Q: The target is a bacterial phosphoribosylglycinamide formyltransferase: MDPLEPLRAICLALPEVEERLSHGEPAWFVRGRRTFVMYADHHHDDRVACWCAAPPGAQGEMVAAEPDRFFRPPYVGHRGWLGVYLDVPVDWAEVRAVVREAYRTVAPKSLVARLEG

The starting antibody Fv is: VH: QVQLVQSGAEVKKPGSSVKVSCKASGGSFSKNDYSWVRQAPGQGLEWMGGIITIFDITNYAQKFQGRVTITADESTSTAYMELSSLRSEDTAVYYCARESGVLNSATNEYGLVMDIWGQGTTVTVSS VL: QSALTQPASVSASPGQSITISCTGTSSDIGYGNFVSWYQQHPGKAPKLLIFDVSKRPSGVSHRFSGSKSGNTASLTISGLQAEDEADYYCASYTDDGKYVFGTGTKVTVL

Modelled complex:
């Protein structure tokens, strides 16, 4: 199954999210300004993944707990972003939670309030 | 079989800018990221910065922060490096290189390495 | 970020082995296993020789081997040949998402 479609649906269900396609690789933005999820299909390797913004400490905890499913991505990993492998069996409820936390990390408080209300 | 072909040599005056191009062929441009490395005459290699092409995300070496701009144009499959406020010590050969991700499986962290290099572009800064 | 420290030159006769050291800090060589080595012949672009501390790309001779301990990496060239005469640079990805080269070592085959 192509993991892009379920991921896209999860991202676009969030308030005021826009998708931009750059050379076939989508990324999702809050109000067209702040990216919070990037799709990485065979980027640098033979893997399919997404890179997600994350709150402080989450990257370290998740990578240590489940290294077969999570990783520290290049370029933005030092900023705490979380890599999520999508070419293994995917728990989509968990991915939805990760994406929701990415949204909370970058979105204005007014939009976060709509998400919770 | 990715190949990187750079623009030709340039002679520049101090205070001006130079923009070097790096055209990629033989692969998907957006699936690859690019670094820029320079080498002054008789000196070693010096990393200037790199770009994630599909997201236009850049990292620059501290030394060049504020003077270097790295960009990419998918429509022409070309990466660019522009260096401003040129000085004589900026005389060098400028290389572009394809970045490749390297996984540390013990820590699940990615780093990078430069596995394919362009031929180099000589920039001479003189009055 | 300061360049990684390498000896300026090393020389040996054909058939001998040499080792080139590369010393950095906990933020580069000591961070992860992201050490690489590049070979550069005069007038040519660098060529990737070793990555991930000790791995060789396809087509690179097994005479080249790499290792690391703490903040110091090493490249060993065994069975030295005339074509190994070149400049060699270590490099490392850093803990702040950047990249740093060593000062370079000229290898001379006597």
């Amino acid at each position: 199954m192509d993991p892009l479609e379920p991921l896209r649906a999860i991202c676009l269900a969030l308030p005021e999210v826009e998708e931009r396609l750059s050379h076939g690789e989508p990324a999702w933005f809050v109000r067209g300004r702040r990216t919070f999820v990037m799709y990485a299909d065979h980027h640098h390797d033979d893997r399919v993944a997404c890179w997600c913004a994350a709150p402080p400490g989450a990257q370290g905890e998740m990578v240590a707990a489940e290294p077969d499913r999570f990783f520290r991505p290049p370029y933005v990993g030092h900023r705490g972003w979380l890599g999520v492998y999508l070419d293994v069996p995917v728990d989509w409820a968990e991915v939805r939670a990760v994406v929701r936390e990415a949204y909370r990390t970058v979105a204005p408080k007014s939009l976060v309030a709509r998400l919770e209300g | 079989q990715v190949q990187l072909v750079q623009s030709g040599a340039e002679v520049k005056k101090p205070g001006s800018s130079v923009k070097v191009s790096c055209k990629a062929s033989g692969g998907s441009f957006s699936k690859n990221d690019y670094s820029w490395v320079r080498q002054a005459p008789g000196q070693g290699l010096e990393w200037m910065g790199g770009i994630i092409t599909i997201f236009d995300i850049t990292n620059y070496a501290q030394k060049f922060q504020g003077r270097v701009t790295i960009t990419a144009d998918e429509s022409t499959s070309t990466a660019y490096m522009e260096l401003s406020s040129l000085r004589s010590e900026d005389t060098a050969v400028y290389y572009c290189a394809r970045e490749s991700g390297v996984l540390n499986s013990a820590t699940n962290e990615y780093g990078l390495v430069m596995d394919i290099w362009g031929q180099g572009t000589t920039v001479t800064v003189s009055s | 970020q300061s360049a990684l420290t390498q000896p300026a030159s090393v020389s040996a006769s054909p058939g001998q082995s040499i080792t080139i050291s590369c010393t950095g800090t906990s933020s580069d060589i000591g961070y992860g296993n992201f050490v690489s080595w590049y070979q550069q012949h005069p007038g040519k672009a660098p060529k990737l020789l070793i990555f991930d501390v000790s791995k060789r790309p396809s087509g690179v001779s097994h005479r080249f081997s790499g290792s690391k301990s703490g903040n110091t990496a090493s490249l060993t060239i065994s069975g030295l040949q005339a074509e190994d005469e070149a400049d060699y640079y270590c490099a490392s990805y850093t803990d702040d998402g950047k990249y740093v080269f060593g000062t370079g070592t000229k290898v001379t085959v006597l």

A: None of these binders has been made or tested; all structures and binding effects are predictions.

Q: Numbering runs sequentially along each chain, and residues without VH or VL are the target's. VH Ile52 packs on Trp51 and Tyr75, VH Glu99 hydrogen-bonds to Tyr75, VH Leu112 rests on it, and VL Tyr31 grazes Arg72. After VH I52L + VH E99Y + VH L112Y + VL Y31I, how well does the Fv bind?

A: Probably far less well, and no reliable complex emerges. Two added aromatic rings may crowd Tyr75.

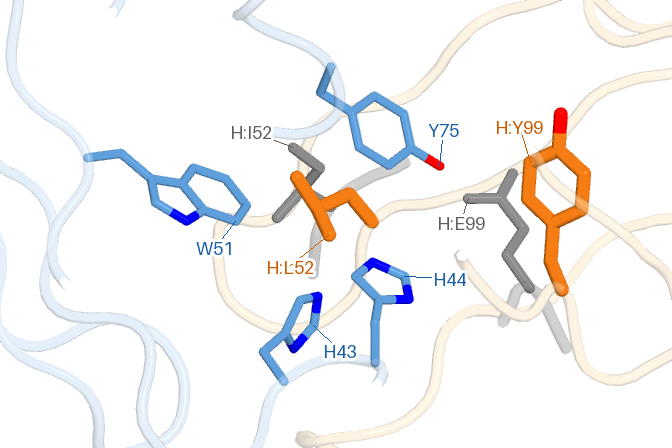
VH I52L and E99Y near target Trp51 and Tyr75, with old side chains gray, new ones orange and target residues blue. Only one of the repeated predictions is pictured each time, with dashes for its possible hydrogen bonds; some don't hold up in repeat predictions, and the text doesn't count them.

Q: VH Glu99 bonds to Tyr75, VL Tyr93 brushes Pro74 and Tyr75, and VL Asp96 brushes His78. Does VH E99V + VL Y93K + VL D96R make a better or worse binder?

A: A far worse one is predicted, with no dependable placement. Valine cannot supply glutamate's hydrogen bond, and the new positive charges may also hurt.

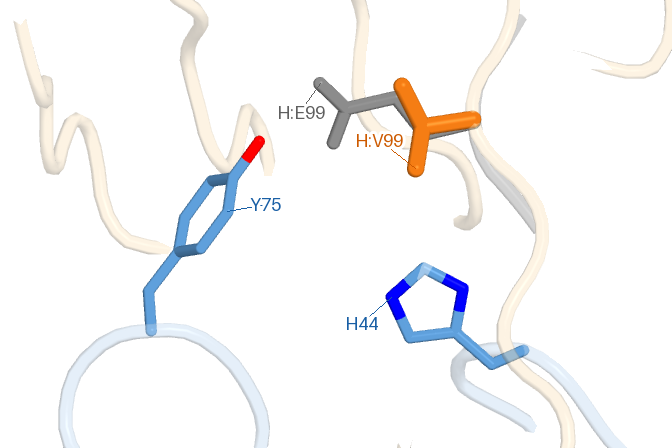
VH E99V beside target His44 and Tyr75.

Q: VH Gly101's backbone bonds to His44. VH Asn108 bonds to the Pro67 and Phe70 backbones, while VH Tyr110 bonds to Asp45 and Tyr85 and packs on Phe71 and Pro74. What does VH G101F + VH N108F + VH Y110L do to affinity?

A: It sharply reduces predicted affinity and leaves the pose uncertain. CDR-H3 plausibly suffers from trading polar contacts for hydrophobic bulk.

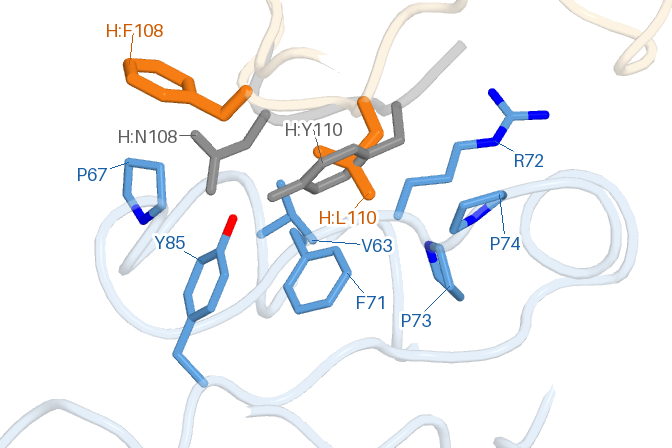
VH Y110L and N108F near target Pro67, Phe71, Pro74 and Tyr85.

Q: VH Ile54 packs on His23, Glu25 and His43, VH Asn108 on Pro67 and Phe71, and VH Glu109 on Arg72, which VL Tyr31 grazes. How does VH I54R + VH N108D + VH E109Q + VL Y31E fare?

A: It probably binds far less well, with no credible arrangement. Arginine may be too long for the space isoleucine fills, though all four replacements alter charge.

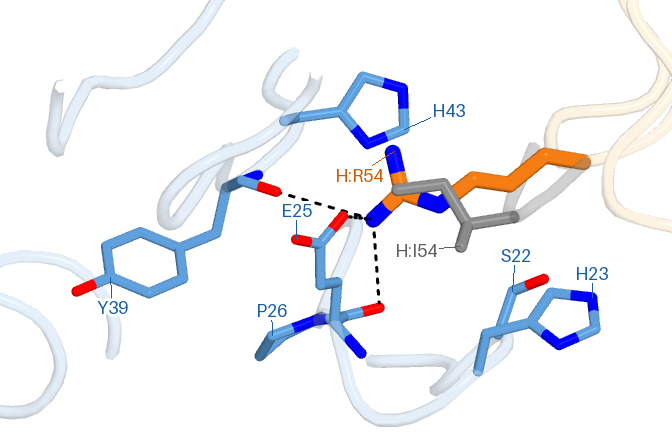
VH I54R among target His23, Glu25 and His43.

Q: VH Asp33 hydrogen-bonds to His43 and His44, which brings it close to the histidine touched by VH Ile54. VH Asn108 holds the Pro67 and Phe70 backbones. Is VH D33E + VH I54V + VH N108I better or worse?

A: Far worse in the prediction, which settles on no clear pose. Longer glutamate may miss the histidines, and isoleucine cannot make asparagine's side-chain bonds.

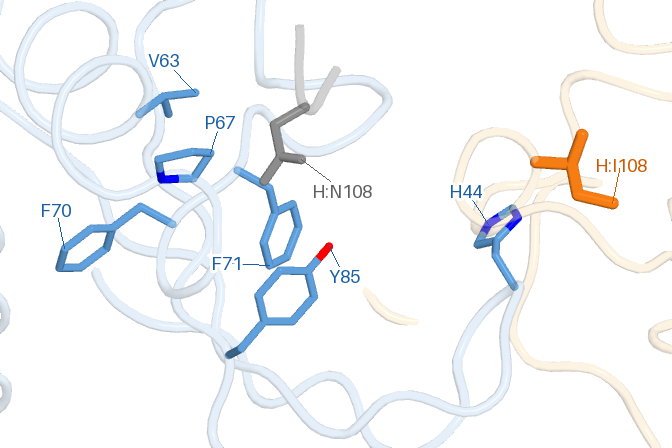
VH N108I, laid onto the incumbent's pose, near target Pro67, Phe70 and Phe71.

Q: VH Thr53 skims Ser22, VH Phe55 packs on Ala27 and Met38, and VH Tyr110 lies against Phe71 and Pro74. What happens to affinity with VH T53I + VH F55N + VH Y110D?

A: Expected affinity drops steeply, and docking is unresolved. Two rings give way to small polar groups, probably sacrificing packing.

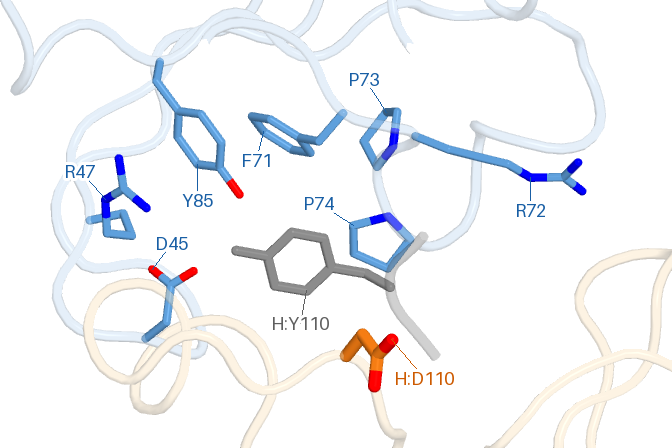
VH Y110D, laid onto the incumbent's pose, near target Asp45, Phe71 and Pro74.

Q: VH Asn59 lightly touches Tyr75 and His78, VH Leu103 Tyr85, VL Tyr31 Arg72, and VL Tyr93 Pro74 and Tyr75. How well does VH N59D + VH L103I + VL Y31L + VL Y93A bind?

A: Probably far less well, without a trustworthy complex. Such faint contacts do not explain the loss, and the starting design remains the incumbent.

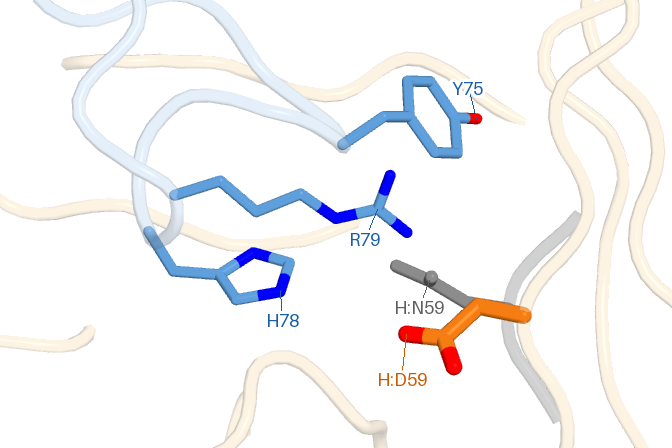
VH N59D, laid onto the incumbent's pose, near target Tyr75, His78 and Arg79.

Q: VH Ile52 packs on Trp51 and Tyr75, VH Ile54 on His23, Glu25 and His43, and VL Asp96 grazes His78. Does VH I52M + VH I54V + VL D96G help or hurt?

A: It gives a far better predicted binder, the new incumbent. VH Met52 keeps both aromatic partners and adds His43. VH Val54 gives up His23 but keeps its backbone bond to Ser22, and VL Gly96 still only grazes His78. VH Ile51 and VH Asn59 gain hydrogen bonds to Tyr75, and VH Phe55 reaches Glu25. Flexible methionine and smaller valine may let CDR-H2 settle more snugly, though no replacement is isolated.

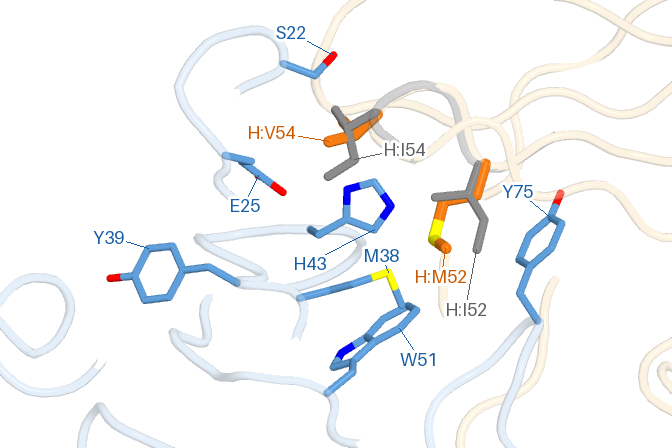
VH I54V and I52M among target Glu25, His43, Trp51 and Tyr75.

Q: VH Asn104 has no steady contact, VH Asn108 engages Pro67, Phe70, Phe71 and Arg72, and VL Asp95's backbone bonds to Arg72. What does VH N104D + VH N108G + VL D95S do to affinity?

A: It reduces predicted affinity. VH Asp104 stays free, VL Ser95 keeps its bond, and VH Gly108 retains only the backbone bond to Arg72. Hydrogen bonds from VH Tyr110 to Tyr85 and VL Tyr93 to Tyr75 also vanish, perhaps outweighing extra packing on Tyr75.

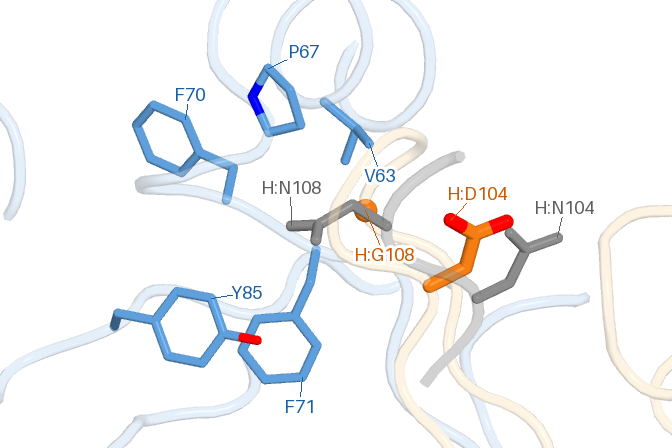
VH N108G and N104D with target Pro67, Phe70 and Phe71.

Q: VH Asn108 has those same contacts, VL Tyr31 now hydrogen-bonds to Arg72, and VL Pro57 has no steady partner. How does VH N108G + VL Y31F + VL P57A bind?

A: Probably less well. VH Gly108 again keeps just Arg72, VL Phe31 packs on that arginine without a hydrogen bond, and VL Ala57 stays free. VH Tyr110 stops packing on Asp45. The lost contacts may go uncompensated here.

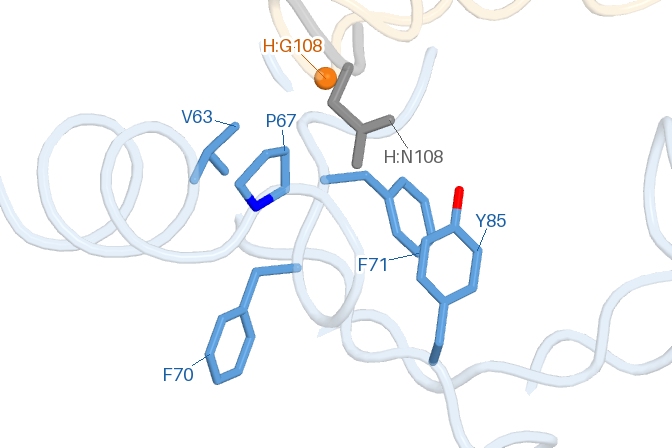
VH N108G near target Pro67, Phe70 and Phe71.

Q: VH Asp33 bonds to His43 and His44, VH Asn59 to Tyr75's backbone, and VH Tyr110 to Asp45 and Tyr85. Is VH D33A + VH N59Q + VH Y110Q better or worse?

A: It is predicted to be far worse. VH Gln59 adds a bond to His78, but VH Ala33 loses both histidines and VH Gln110 loses Phe71 and Tyr85. VH Gly101 also releases His44, so weakened anchoring is the likely cause.

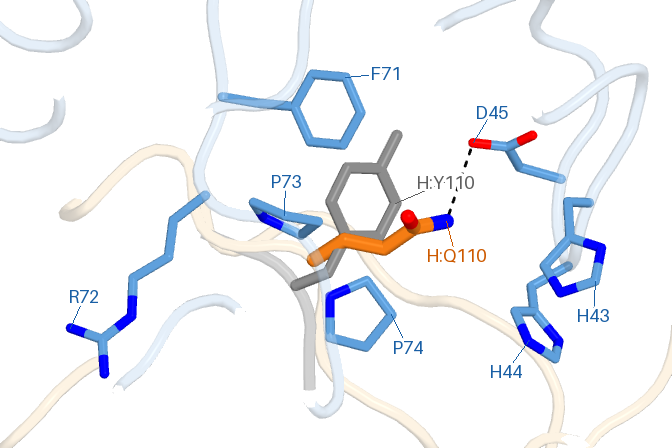
VH Y110Q near target Asp45, Phe71 and Pro74.

Q: VH Asn59 bonds to Tyr75, VH Tyr110 to Asp45 and Tyr85, and VL Tyr31 to Arg72, while VL Gly96 skims His78. How does VH N59I + VH Y110D + VL Y31D + VL G96N affect affinity?

A: Predicted affinity falls greatly, with no convincing pose. Aspartate at VH 110 removes the ring and could repel Asp45.

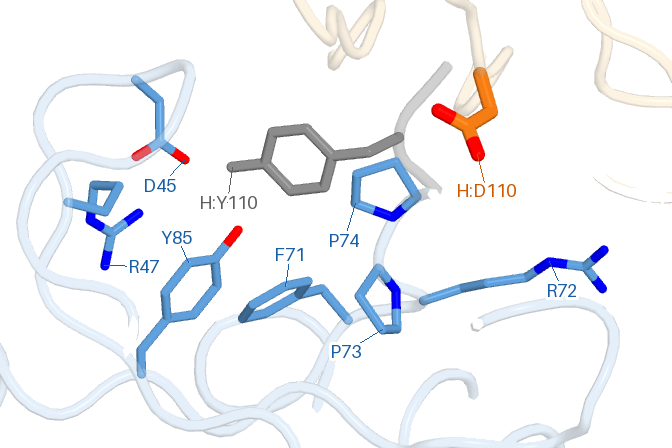
VH Y110D, laid onto the incumbent's pose, near target Asp45, Arg47 and Phe71.

Q: VH Asn59 and VL Tyr93 both bond to Tyr75's backbone, and VH Gly101 bonds to His44. How well does VH N59D + VH G101N + VL Y93F bind?

A: Probably far less well. VH Asn101 contacts His44 and Pro74, and VH Asp59 bonds to His78, but both bonds to Tyr75's backbone disappear. VL Phe93 disengages, and VH Leu112 leaves Pro74 and Tyr75. A looser hold on this loop seems responsible.

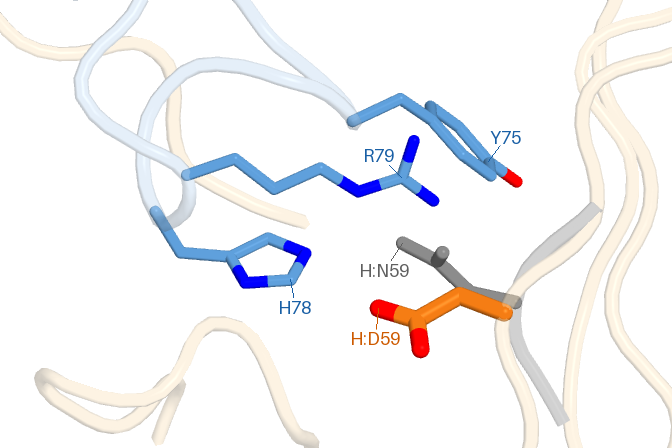
VH N59D near target Tyr75, His78 and Arg79.

Q: VH Phe55 packs on Glu25, Ala27 and Met38, VH Tyr110 bonds to Asp45, Tyr85 and Arg72, VL Tyr93 bonds to Tyr75, and VL Gly96 skims His78. Does VH F55Y + VH Y110F + VL Y93R + VL G96L help or hurt?

A: The predicted binder is far worse. VH Tyr55 gains bonds to the Pro26 and Tyr39 backbones, but VH Phe110 packs without any hydrogen bonds. VL Arg93 makes no steady contact, VL Leu96 adds little, and VH Asn59 releases Tyr75. Both lost tyrosine hydroxyls may matter.

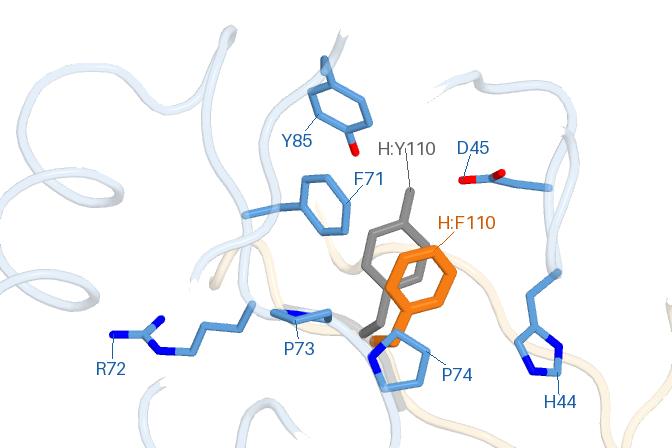
VH Y110F near target Asp45, Phe71 and Tyr85.

Q: VH Thr53 has no steady contact, VH Gly101 bonds to His44, VH Asn108 engages Pro67, Phe70, Phe71 and Arg72, and VH Glu109 packs on Arg72. What does VH T53V + VH G101A + VH N108G + VH E109V do to affinity?

A: It raises predicted affinity, and this variant becomes the incumbent. VH Val53 packs on His23 and bonds to it through its backbone, VH Ala101 trades its bond for packing on His44, and VH Val109 still lies on Arg72. VH Gly108 sheds the same contacts as before, so small nonpolar groups elsewhere may compensate.

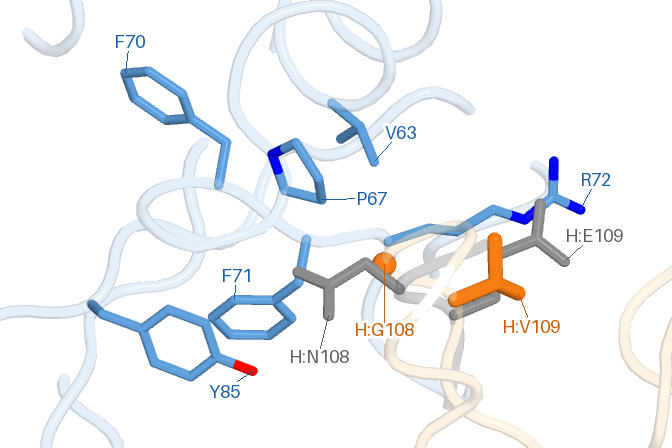
VH N108G and E109V near target Pro67, Phe71 and Arg72.

Q: VH Asp33 bonds to His43 and His44, VH Val54 packs on Glu25 and His43, VH Ser105 brushes Pro67, and VH Tyr110 bonds to Asp45 and Tyr85. How does VH D33L + VH V54L + VH S105W + VH Y110V bind?

A: Probably far less well, with no reliable placement. Leucine and valine cannot reproduce the side-chain bonds at VH 33 and 110, and tryptophan may add crowding.

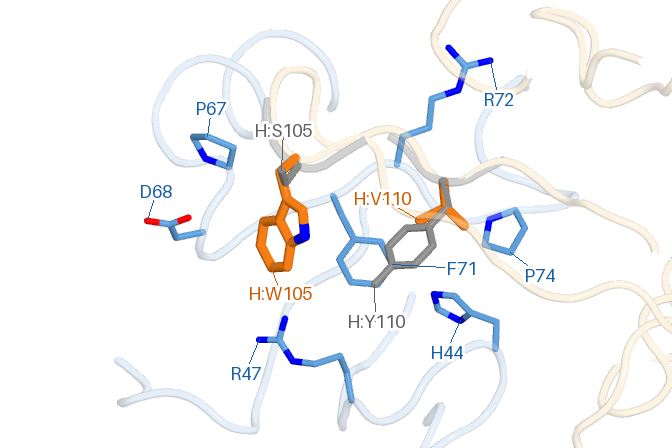
VH Y110V and S105W near target Pro67, Phe71 and Pro74.

Q: VH Tyr34 grazes Tyr75, VH Met114 has no steady contact, and VL Tyr31 hydrogen-bonds to Arg72. Is VH Y34F + VH M114I + VL Y31F better or worse?

A: Better by prediction, making it the incumbent. VH Phe34 still grazes Tyr75, VH Ile114 makes no steady contact, and VL Phe31 packs on Arg72. VH Asn59 loses its packing on Tyr75. These contacts do not explain the gain, and VL Y31F also appears in a losing variant.

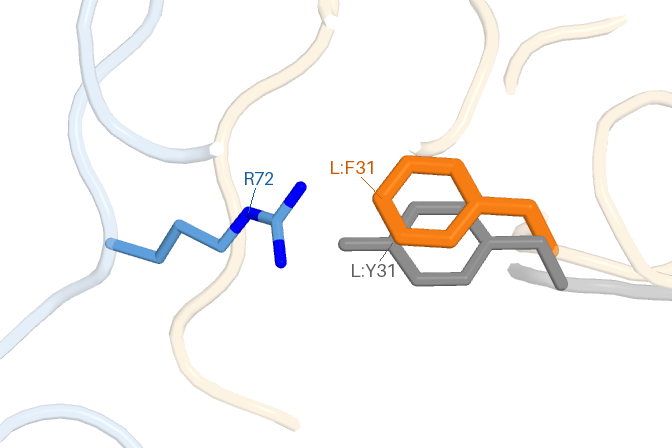
VL Y31F beside target Arg72.

Q: Which design is best overall?

A: This last incumbent, predicted to bind far better than the start, in a confidently modelled complex. It carries VH Y34F + I52M + T53V + I54V + G101A + N108G + E109V + M114I and VL Y31F + D96G: VH: QVQLVQSGAEVKKPGSSVKVSCKASGGSFSKNDFSWVRQAPGQGLEWMGGIMVVFDITNYAQKFQGRVTITADESTSTAYMELSSLRSEDTAVYYCARESAVLNSATGVYGLVIDIWGQGTTVTVSS VL: QSALTQPASVSASPGQSITISCTGTSSDIGFGNFVSWYQQHPGKAPKLLIFDVSKRPSGVSHRFSGSKSGNTASLTISGLQAEDEADYYCASYTDGGKYVFGTGTKVTVL

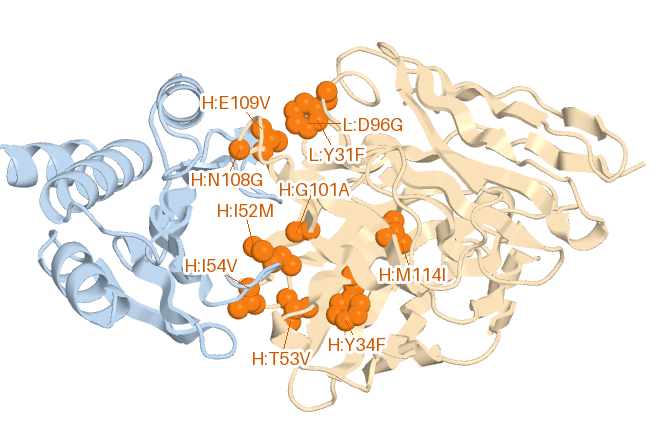
The final complex, target pale blue and binder pale orange, with side chains that differ from the start as orange spheres.

Q: What does this target want from a binder?

A: The predictions favor surrounding Tyr75 with hydrogen bonds from VH Glu99, VH Asn59 and VL Tyr93, and packing from VH Met52 and VH Leu112. They favor tyrosine at VH 110, with its ring on Phe71 and Pro74 and its hydroxyl available for Asp45 and Tyr85, and aspartate at VH 33 against His44. Small hydrophobic residues suit VH 53, 54, 101 and 109, and phenylalanine at VH 55 covers Ala27 and Met38. Arg72 is held by backbone bonds, VL Phe31 and a salt bridge from VL Asp95.

They disfavor replacing VH Asp33, VH Asn59, VH Glu99, VH Tyr110 or VL Tyr93, or adding bulky rings to CDR-H3. Every variant combines several replacements, so these preferences remain inferences.